# Editing a nanobody against an archaeal TusA family sulfurtransferase

The starting design is a 115-residue nanobody that sits with its CDR2 loop against the N-terminal stretch of its target, a TusA family sulfurtransferase from Archaea.

Starting design: QLQLVESGGGLVQAGGSMRLSCAASRNDDIDLMGWHRQAPGKQRELVAKIFRENTRYADSVKGRFTISRDNTKNTVYLQMNSLKVEDTAVYYCAAREKDGTELYWGQGTQVTVSS

Target: MKEHNDELDCSGMNCPLPILKTKMKIDTMDNGDVLRVIATDPGACNDMPAWTSRVGHELVESCEEGDKFVFYIRKGE

Folding the sequences together gives this model.
Amino acid sequence: MKEHNDELDCSGMNCPLPILKTKMKIDTMDNGDVLRVIATDPGACNDMPAWTSRVGHELVESCEEGDKFVFYIRKGE
Amino acid sequence: QLQLVESGGGLVQAGGSMRLSCAASRNDDIDLMGWHRQAPGKQRELVAKIFRENTRYADSVKGRFTISRDNTKNTVYLQMNSLKVEDTAVYYCAAREKDGTELYWGQGTQVTVSS
């Protein structure tokens, strides 16, 4: 498990809910914190990289853990 | 309602050490614990926080302060070494329940570092 400062479980959620919840969670975090996001909707594999790049966060890593997709996102300024 | 009780503050000479403790009032799942501080006339700032085994420190305290947690007691500690006058502040414990969005805050404990 990669280092992270917070976690958000979006299992069972469909687009666009994982992105919306990720945005809300990151707004509560400190700059430079890493959020571990768990999703089950395959659409998140395209949406998460696109969203993080557009809003200025860093997608540090994405991976699959069993039947789930996991994203590590560092909060940008 | 989650309540946090800080202890361990007081007066210490520069170069000295001090350990703060913060105990949570419940055995509920608490996923994030940490310490913030506020010096007179300044904004409250993060000092250190811990989520699971992952820690974050303010740049000003790295290498001098260590945060640790005893999950069996729902207690977080801040070991402060090589204290400086600029570390003088009220130190607040902060915690968040699993799946929560809001931080709970203690009442604060004064740390005064004299030269």
């Amino acid at each position: 498990m990669k280092e992270h400062n917070d976690e958000l479980d979006c299992s069972g959620m469909n687009c666009p809910l994982p992105i919306l919840k990720t945005k809300m969670k990151i707004d509560t975090m400190d700059n430079g914190d890493v959020l571990r996001v768990i999703a089950t909707d395959p659409g998140a594999c395209n949406d998460m990289p696109a969203w993080t790049s557009r809003v200025g966060h860093e997608l540090v890593e994405s991976c699959e853990e069993g039947d789930k997709f996991v994203f590590y996102i560092r909060k940008g300024e | 309602q989650l309540q946090l009780v800080e202890s361990g503050g007081g007066l210490v000479q520069a170069g000295g050490s001090m350990r703060l403790s913060c105990a949570a009032s419940r055995n509920d799942d608490i996923d994030l614990m940490g310490w913030h501080r506020q010096a007179p006339g300044k904004q409250r700032e993060l000092v250190a926080k811990i989520f699971r085994e992952n820690t974050r420190y303010a740049d000003s305290v790295k290498g001098r302060f260590t945060i640790s947690r005893d999950n069996t007691k729902n207690t977080v500690y801040l070991q402060m070494n090589s204290l400086k006058v600029e570390d003088t502040a009220v130190y607040y414990c902060a915690a968040r329940e699993k799946d929560g969005t809001e931080l709970y805050w203690g009442q604060g404990t004064q740390v005064t570092v004299s030269s």

All structures and binding changes here are computed, with nothing measured in a lab. Numbering runs sequentially along each chain, without an antibody scheme.

In CDR2, Phe51 lies across target residues His4 to Glu7, and Asn54 meets target Glu3 and His4. Salt bridges join binder Lys49 to target Asp30 and Asp33, binder Arg52 to target Glu7, and binder Arg56 to target Asp33. Target Asp6 pairs with Arg96 of CDR3 and lies near Asp31 of CDR1. All edits are made in the binder.

## Variant 1

How is the predicted favourability of binding affected by changing lysine 49 to tyrosine, phenylalanine 51 to isoleucine and arginine 52 to lysine?

It goes down sharply, and no reliable pose emerges. Tyrosine cannot replace the salt bridges to target Asp30 and Asp33, and isoleucine offers less flat surface than phenylalanine. Either loss could contribute. The starting design stays.

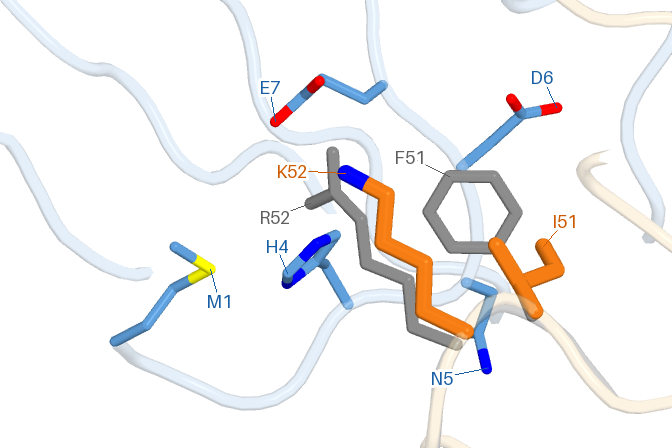
Phenylalanine 51 to isoleucine and arginine 52 to lysine are laid onto the earlier pose, with old side chains gray, new ones orange and target residues, including His4 to Glu7, blue. The close-ups each come from a single predicted structure, whose polar contacts are dashed; some don't hold up in repeat predictions, and the text doesn't count them.

## Variant 2

Does changing aspartate 31 to asparagine, asparagine 54 to tyrosine and threonine 101 to phenylalanine cost any predicted binding?

No, it gains binding in the model, and all three edits carry forward. Binder Tyr54 covers target Lys2 to His4 and hydrogen-bonds to the target's Met1 backbone. In CDR3, Phe101 rests against target Met24 and Lys25, where threonine had no lasting contact. Neutralising position 31 removes a negative charge near target Asp6. Added surface and reduced repulsion may both help.

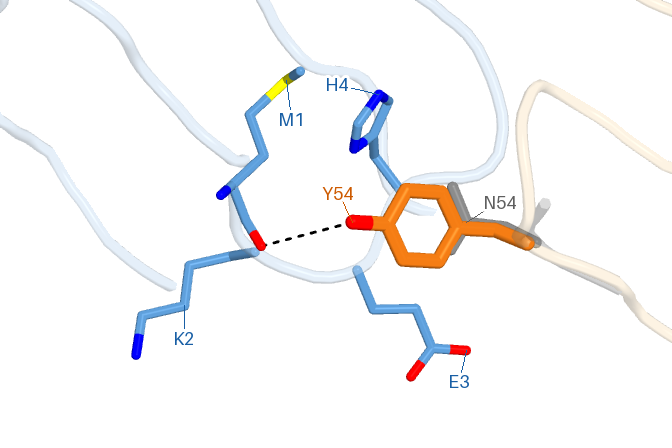
Asparagine 54 to tyrosine appears beside target Met1 to His4.

## Variant 3

Is the modelled interaction likely to be reinforced by changing tyrosine 54 to arginine, arginine 96 to asparagine and phenylalanine 101 to tryptophan?

No, it is likely undermined severely, so variant 2 stays. With no dependable pose, only the old contacts offer clues: the edits remove the ring on the target's N-terminus and the charge paired with target Asp6.

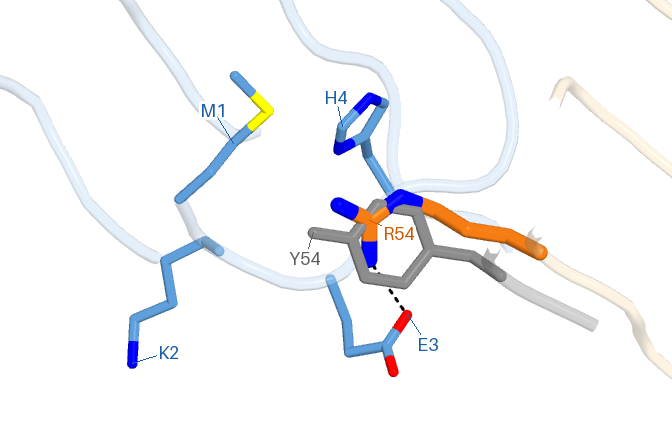
Tyrosine 54 to arginine is shown with target Met1 to His4.

## Variant 4

What happens to predicted binding on changing lysine 49 to tyrosine, arginine 52 to glutamate and aspartate 99 to lysine?

It falls steeply, and the binder's placement is uncertain. Position 49 gives up its salt bridges, while position 52 would now present an acid to target Glu7, a plausible mismatch. The edit at 99 may also disturb a hydrogen bond to the target's Asp9 backbone.

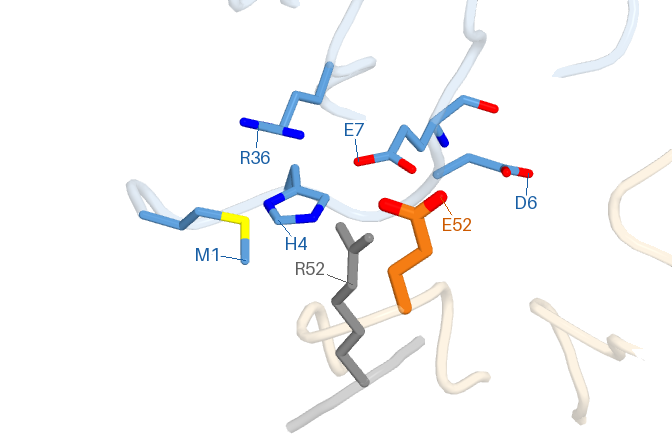
Arginine 52 to glutamate is laid onto the earlier pose near target His4, Glu7 and Arg36.

## Variant 5

Is there a predicted cost to changing phenylalanine 51 to aspartate and arginine 52 to threonine?

Yes, much of the modelled binding is lost, along with any trustworthy pose. Aspartate would put negative charge beside target Asp6 and Glu7, and threonine cannot form a salt bridge with the latter. Both probably suit this acidic strand poorly.

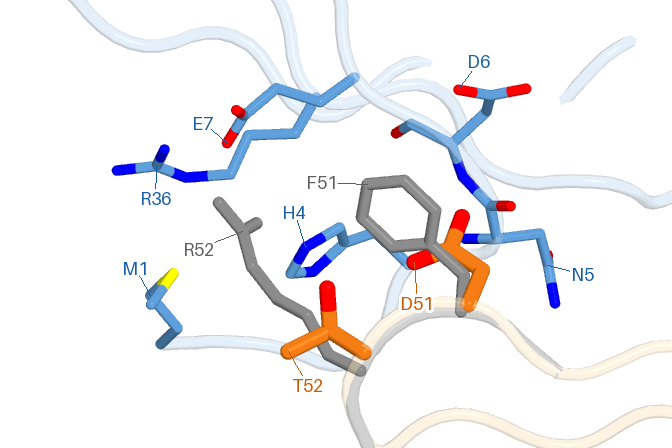
Phenylalanine 51 to aspartate and arginine 52 to threonine are laid onto the earlier pose beside target His4 to Glu7.

## Variant 6

Is the interaction expected to be reinforced by changing phenylalanine 51 to methionine, tyrosine 54 to asparagine and phenylalanine 101 to leucine?

No, it is predicted to weaken relative to variant 2. Binder Met51 keeps the same neighbours, and binder Leu101 even adds target Thr28, but the shorter side chain at 54 loses target Met1 and Lys2. That lost reach may matter, as may trading broad rings for smaller surfaces.

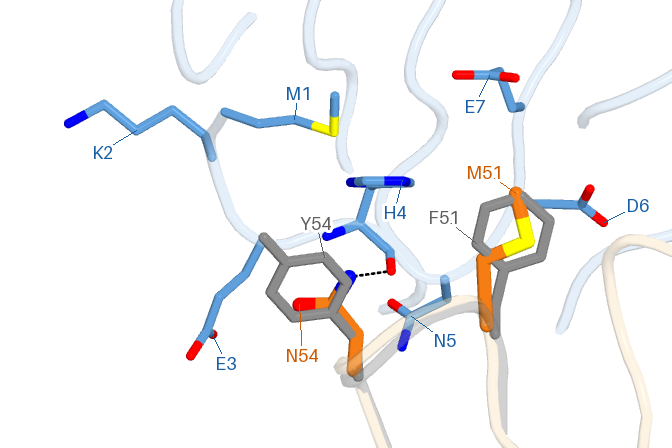
Phenylalanine 51 to methionine and tyrosine 54 to asparagine appear with target Met1 to Glu7.

## Variant 7

How does the computed favourability of binding respond to changing leucine 32 to serine and leucine 103 to aspartate?

It goes up, making this the best design so far. The new side chains explain little directly: Ser32 in CDR1 only grazes target Asn5 and Asp6, and Asp103 in CDR3 just brushes target Thr28. Elsewhere, hydrogen bonds form from binder Asn31 to target Asp6 and from framework His36 to target Asp30, while binder Arg96 loses its salt bridge. The benefit may be indirect.

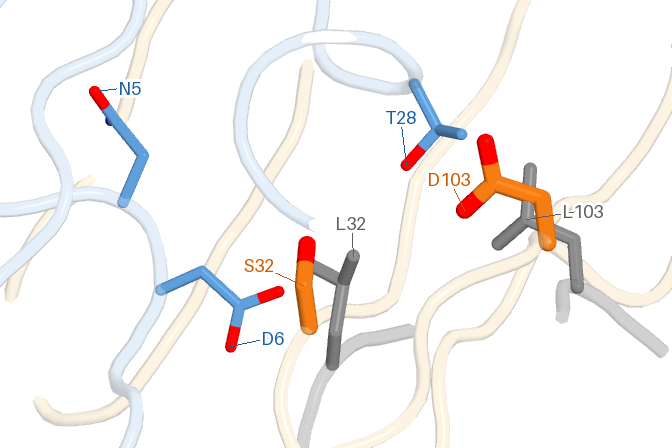
Leucine 32 to serine and leucine 103 to aspartate are shown with target Asn5, Asp6 and Thr28.

## Variant 8

Do we give up predicted binding by changing arginine 96 to histidine, aspartate 99 to asparagine and aspartate 103 to alanine?

No, the prediction improves, and these CDR3 edits are kept. Binder His96 preserves the hydrogen bonds to target Thr28 without arginine's positive charge near target Lys25, which plausibly eases repulsion. Binder Asn99 still bonds to the target's Asp9 backbone and now also leans on its Leu8. Position 103 remains marginal.

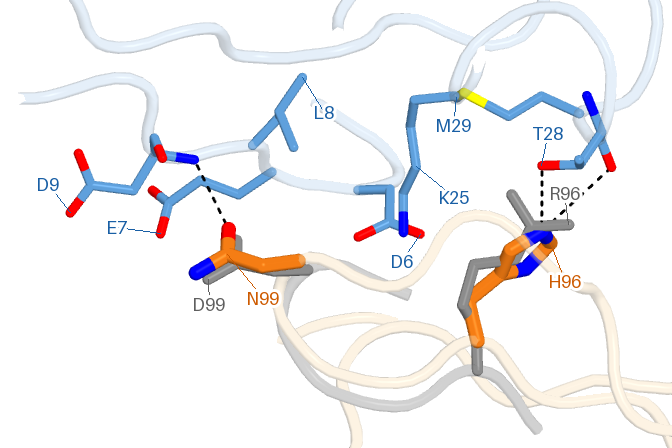
Arginine 96 to histidine and aspartate 99 to asparagine appear with target Leu8, Asp9, Lys25 and Thr28.

## Variant 9

Is the modelled interaction strengthened by changing serine 32 to arginine, phenylalanine 51 to tyrosine and tyrosine 54 to lysine?

No, it is predicted to be far weaker than in variant 8. Binder Arg32 and Lys54 gain salt bridges to target Asp6 and Glu3, respectively. However, position 54 loses its packing, position 51 leaves target Glu7, and framework His36 loses its hydrogen bond. The new charge pairs apparently cannot compensate.

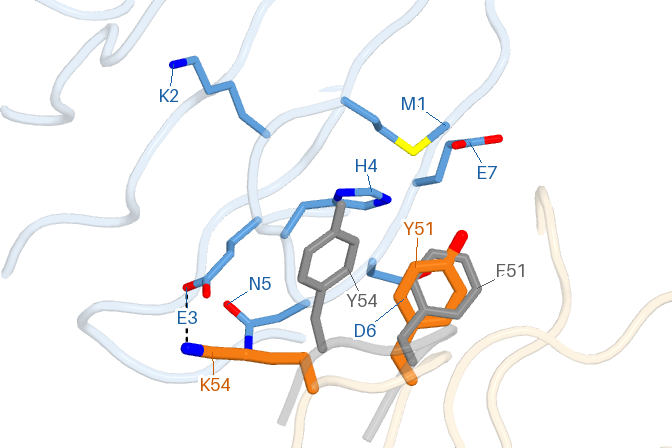
Phenylalanine 51 to tyrosine and tyrosine 54 to lysine are drawn with target Met1 to Glu7.

## Variant 10

How is predicted affinity affected by changing asparagine 31 to alanine, phenylalanine 51 to lysine and arginine 56 to histidine?

It drops greatly, leaving no convincing pose. Alanine lacks a side chain that can hydrogen-bond to target Asp6, lysine replaces a packed ring with a flexible charge, and histidine is unlikely to keep the salt bridge to target Asp33. Any could be responsible.

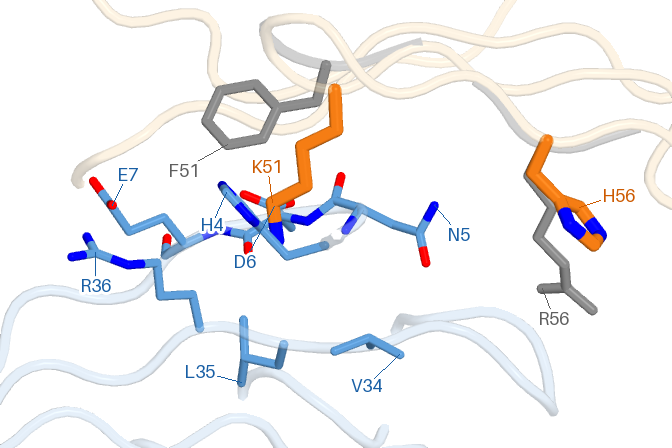
Phenylalanine 51 to lysine and arginine 56 to histidine are laid onto the earlier pose with target His4 to Glu7 and Val34 to Arg36.

## Variant 11

Does changing phenylalanine 51 to serine and arginine 52 to phenylalanine cost anything in computed binding?

Yes, a great deal. Binder Ser51 reaches only target Asn5. The new ring at 52 covers target His4 to Asp6, but the salt bridge to target Glu7 is gone. Moving the aromatic along by one position seems a poor substitute for having both ring and charge.

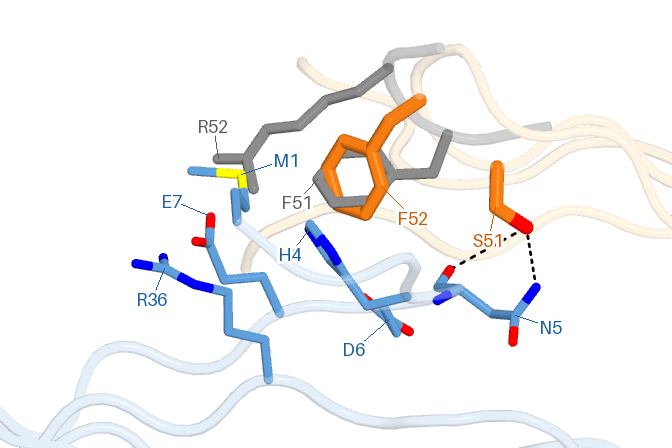
Phenylalanine 51 to serine and arginine 52 to phenylalanine appear beside target His4 to Glu7.

## Variant 12

Is the predicted interaction reinforced by changing histidine 96 to glutamine and phenylalanine 101 to aspartate?

No, it is likely left about as is, and variant 8 stays. Binder Gln96 keeps the hydrogen bonds to target Thr28. Position 101 retains target Met24 but loses Leu8, Lys21 and Lys25, while binder Ser32 gains a hydrogen bond to target Asp6. Despite its broad contact, the ring at 101 appears dispensable in this combination.

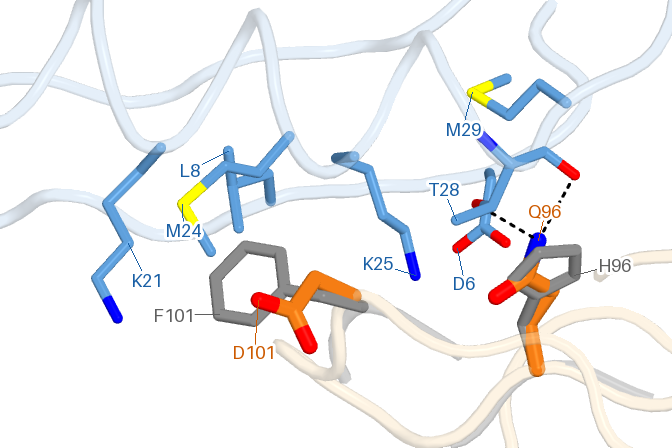
Histidine 96 to glutamine and phenylalanine 101 to aspartate are shown with target Leu8, Lys21, Met24, Lys25 and Thr28.

## Variant 13

How does the modelled favourability of binding move on changing asparagine 31 to arginine, arginine 52 to asparagine and tyrosine 54 to alanine?

It goes far down. Positions 31 and 52 cease to make stable contact, giving up their bonds to target His4, Asp6 and Glu7. Binder Ala54 scarcely reaches target His4. The hold on the target's N-terminal stretch probably becomes too sparse.

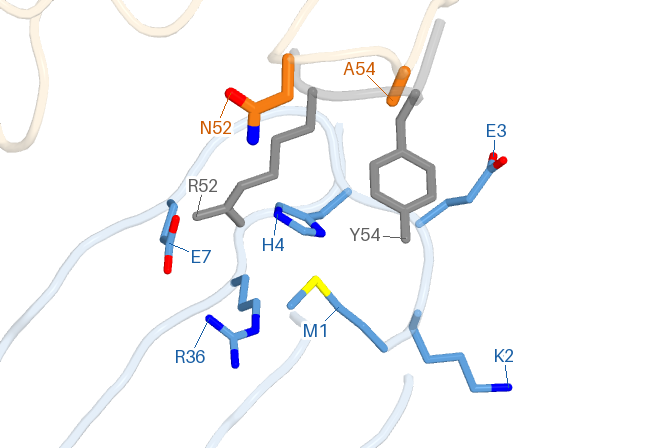
Arginine 52 to asparagine and tyrosine 54 to alanine appear with target Met1 to His4 and Glu7.

## Variant 14

Is any predicted binding sacrificed by changing arginine 52 to lysine, tyrosine 54 to arginine and asparagine 99 to aspartate?

Yes, binding is lost in the model. Binder Lys52 keeps the salt bridge to target Glu7 but drops the hydrogen bond to target His4. Binder Arg54 pairs with target Glu3 while losing target Met1 and Lys2, and position 99 disengages. Suitable charge alone seems insufficient.

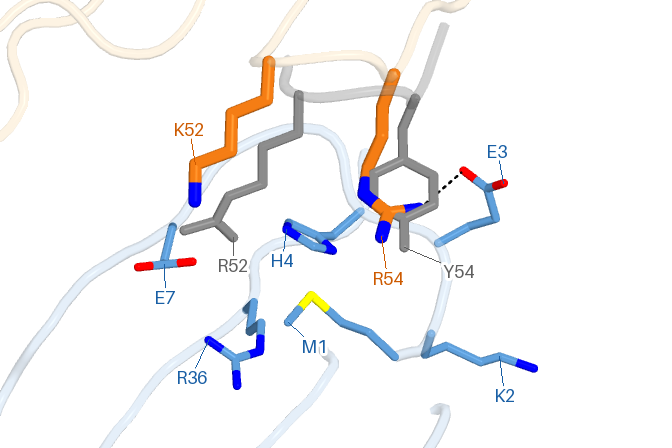
Arginine 52 to lysine and tyrosine 54 to arginine are drawn with target Met1 to His4 and Glu7.

## Variant 15

Should we expect a firmer interaction from changing serine 32 to aspartate, tyrosine 54 to lysine and phenylalanine 101 to aspartate?

No, it is predicted to be badly undermined, with no settled pose. Since variant 12 tolerates aspartate at 101, suspicion falls more on losing the tyrosine or adding an acid near target Asp6.

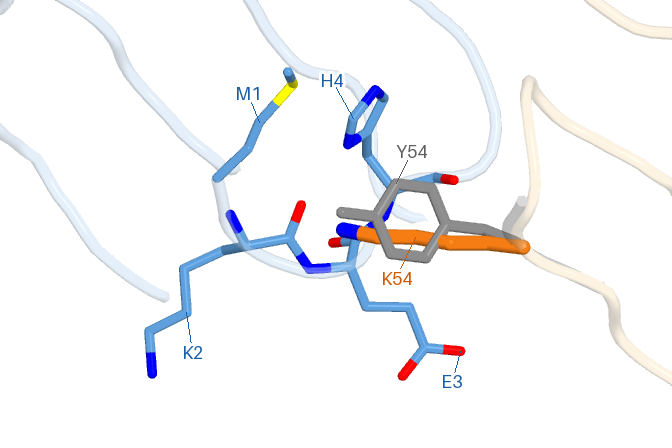
Tyrosine 54 to lysine is laid onto the earlier pose beside target Met1 to His4.

## Variant 16

What becomes of computed affinity on changing asparagine 31 to leucine, arginine 52 to glycine and phenylalanine 101 to histidine?

It declines heavily, and the binder cannot be placed reliably. Neither leucine nor glycine has a polar side chain to offer target His4, Asp6 or Glu7, which may explain the fall. The histidine's effect cannot be separated out.

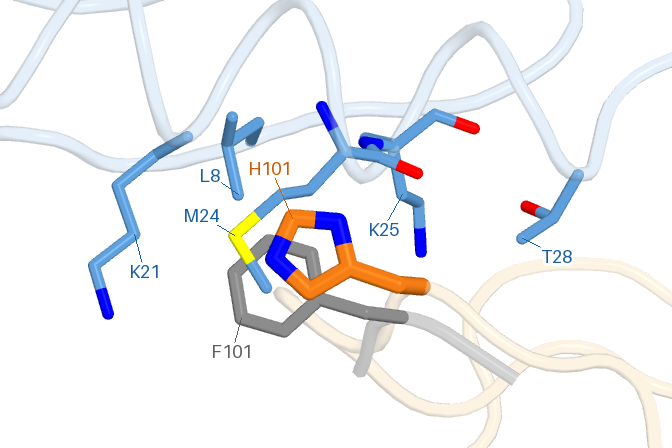
Phenylalanine 101 to histidine is laid onto the earlier pose with target Leu8, Lys21, Met24 and Lys25.

## Variant 17

Does changing asparagine 31 to isoleucine, tyrosine 54 to arginine and phenylalanine 101 to valine carry a cost in predicted binding?

Yes, a large one. Binder Ile31 loses the hydrogen bonds to target Asp6 and Glu7, position 54 keeps only target His4, and binder Val101 no longer reaches target Leu8. Given variant 12, the first two losses are the likelier causes.

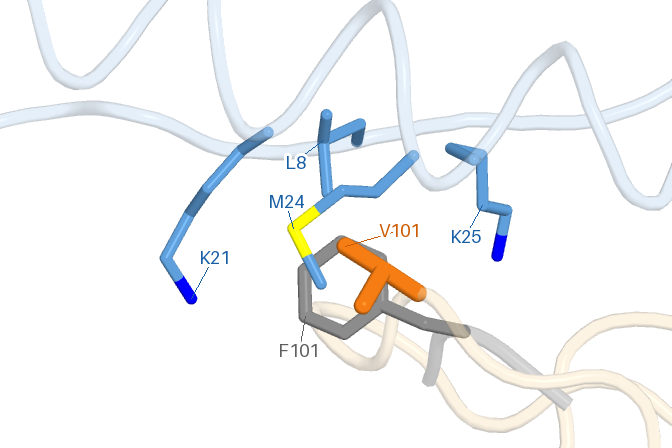
Phenylalanine 101 to valine appears with target Leu8, Lys21, Met24 and Lys25.

## What this target wants

The best design overall is variant 8, with a confidently modelled interface and far better predicted binding than the start. It carries Asn31, Ser32, Tyr54, His96, Asn99, Phe101 and Ala103.

Final design: QLQLVESGGGLVQAGGSMRLSCAASRNDDINSMGWHRQAPGKQRELVAKIFREYTRYADSVKGRFTISRDNTKNTVYLQMNSLKVEDTAVYYCAAHEKNGFEAYWGQGTQVTVSS

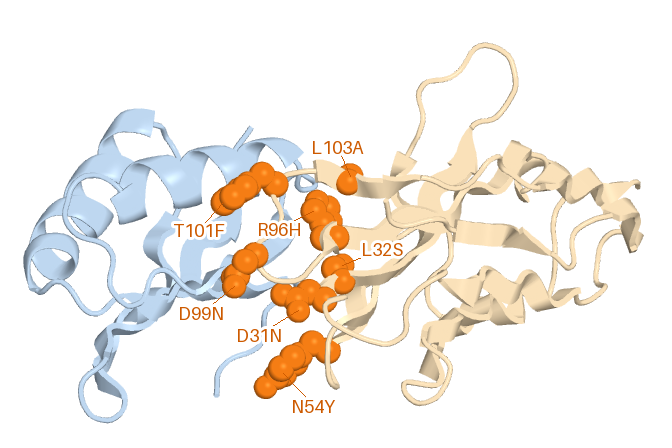
The final complex shows the target in pale blue and the binder in pale orange, with side chains that differ from the start as orange spheres.

Because the edits come in groups, each position's role is an inference. The predictions favour a CDR2 with aromatic Phe51 and Tyr54 spread over target Met1 to Glu7. Alongside them, binder Arg52 supplies both a salt bridge to target Glu7 and a hydrogen bond to target His4, while binder Lys49 and Arg56 meet the acidic patch of target Asp30 and Asp33.

Around that core, they favour neutral hydrogen-bonding side chains: asparagine at 31 for target Asp6, histidine or glutamine at 96 for target Thr28, and asparagine at 99 for the target's Asp9 backbone. Small residues serve at 32 and 103, and 101 appears more forgiving than its contacts suggest.

The predictions argue against putting acids opposite target Asp6 and Glu7, stripping positive charges from CDR2, or trading away its rings, even for a new salt bridge.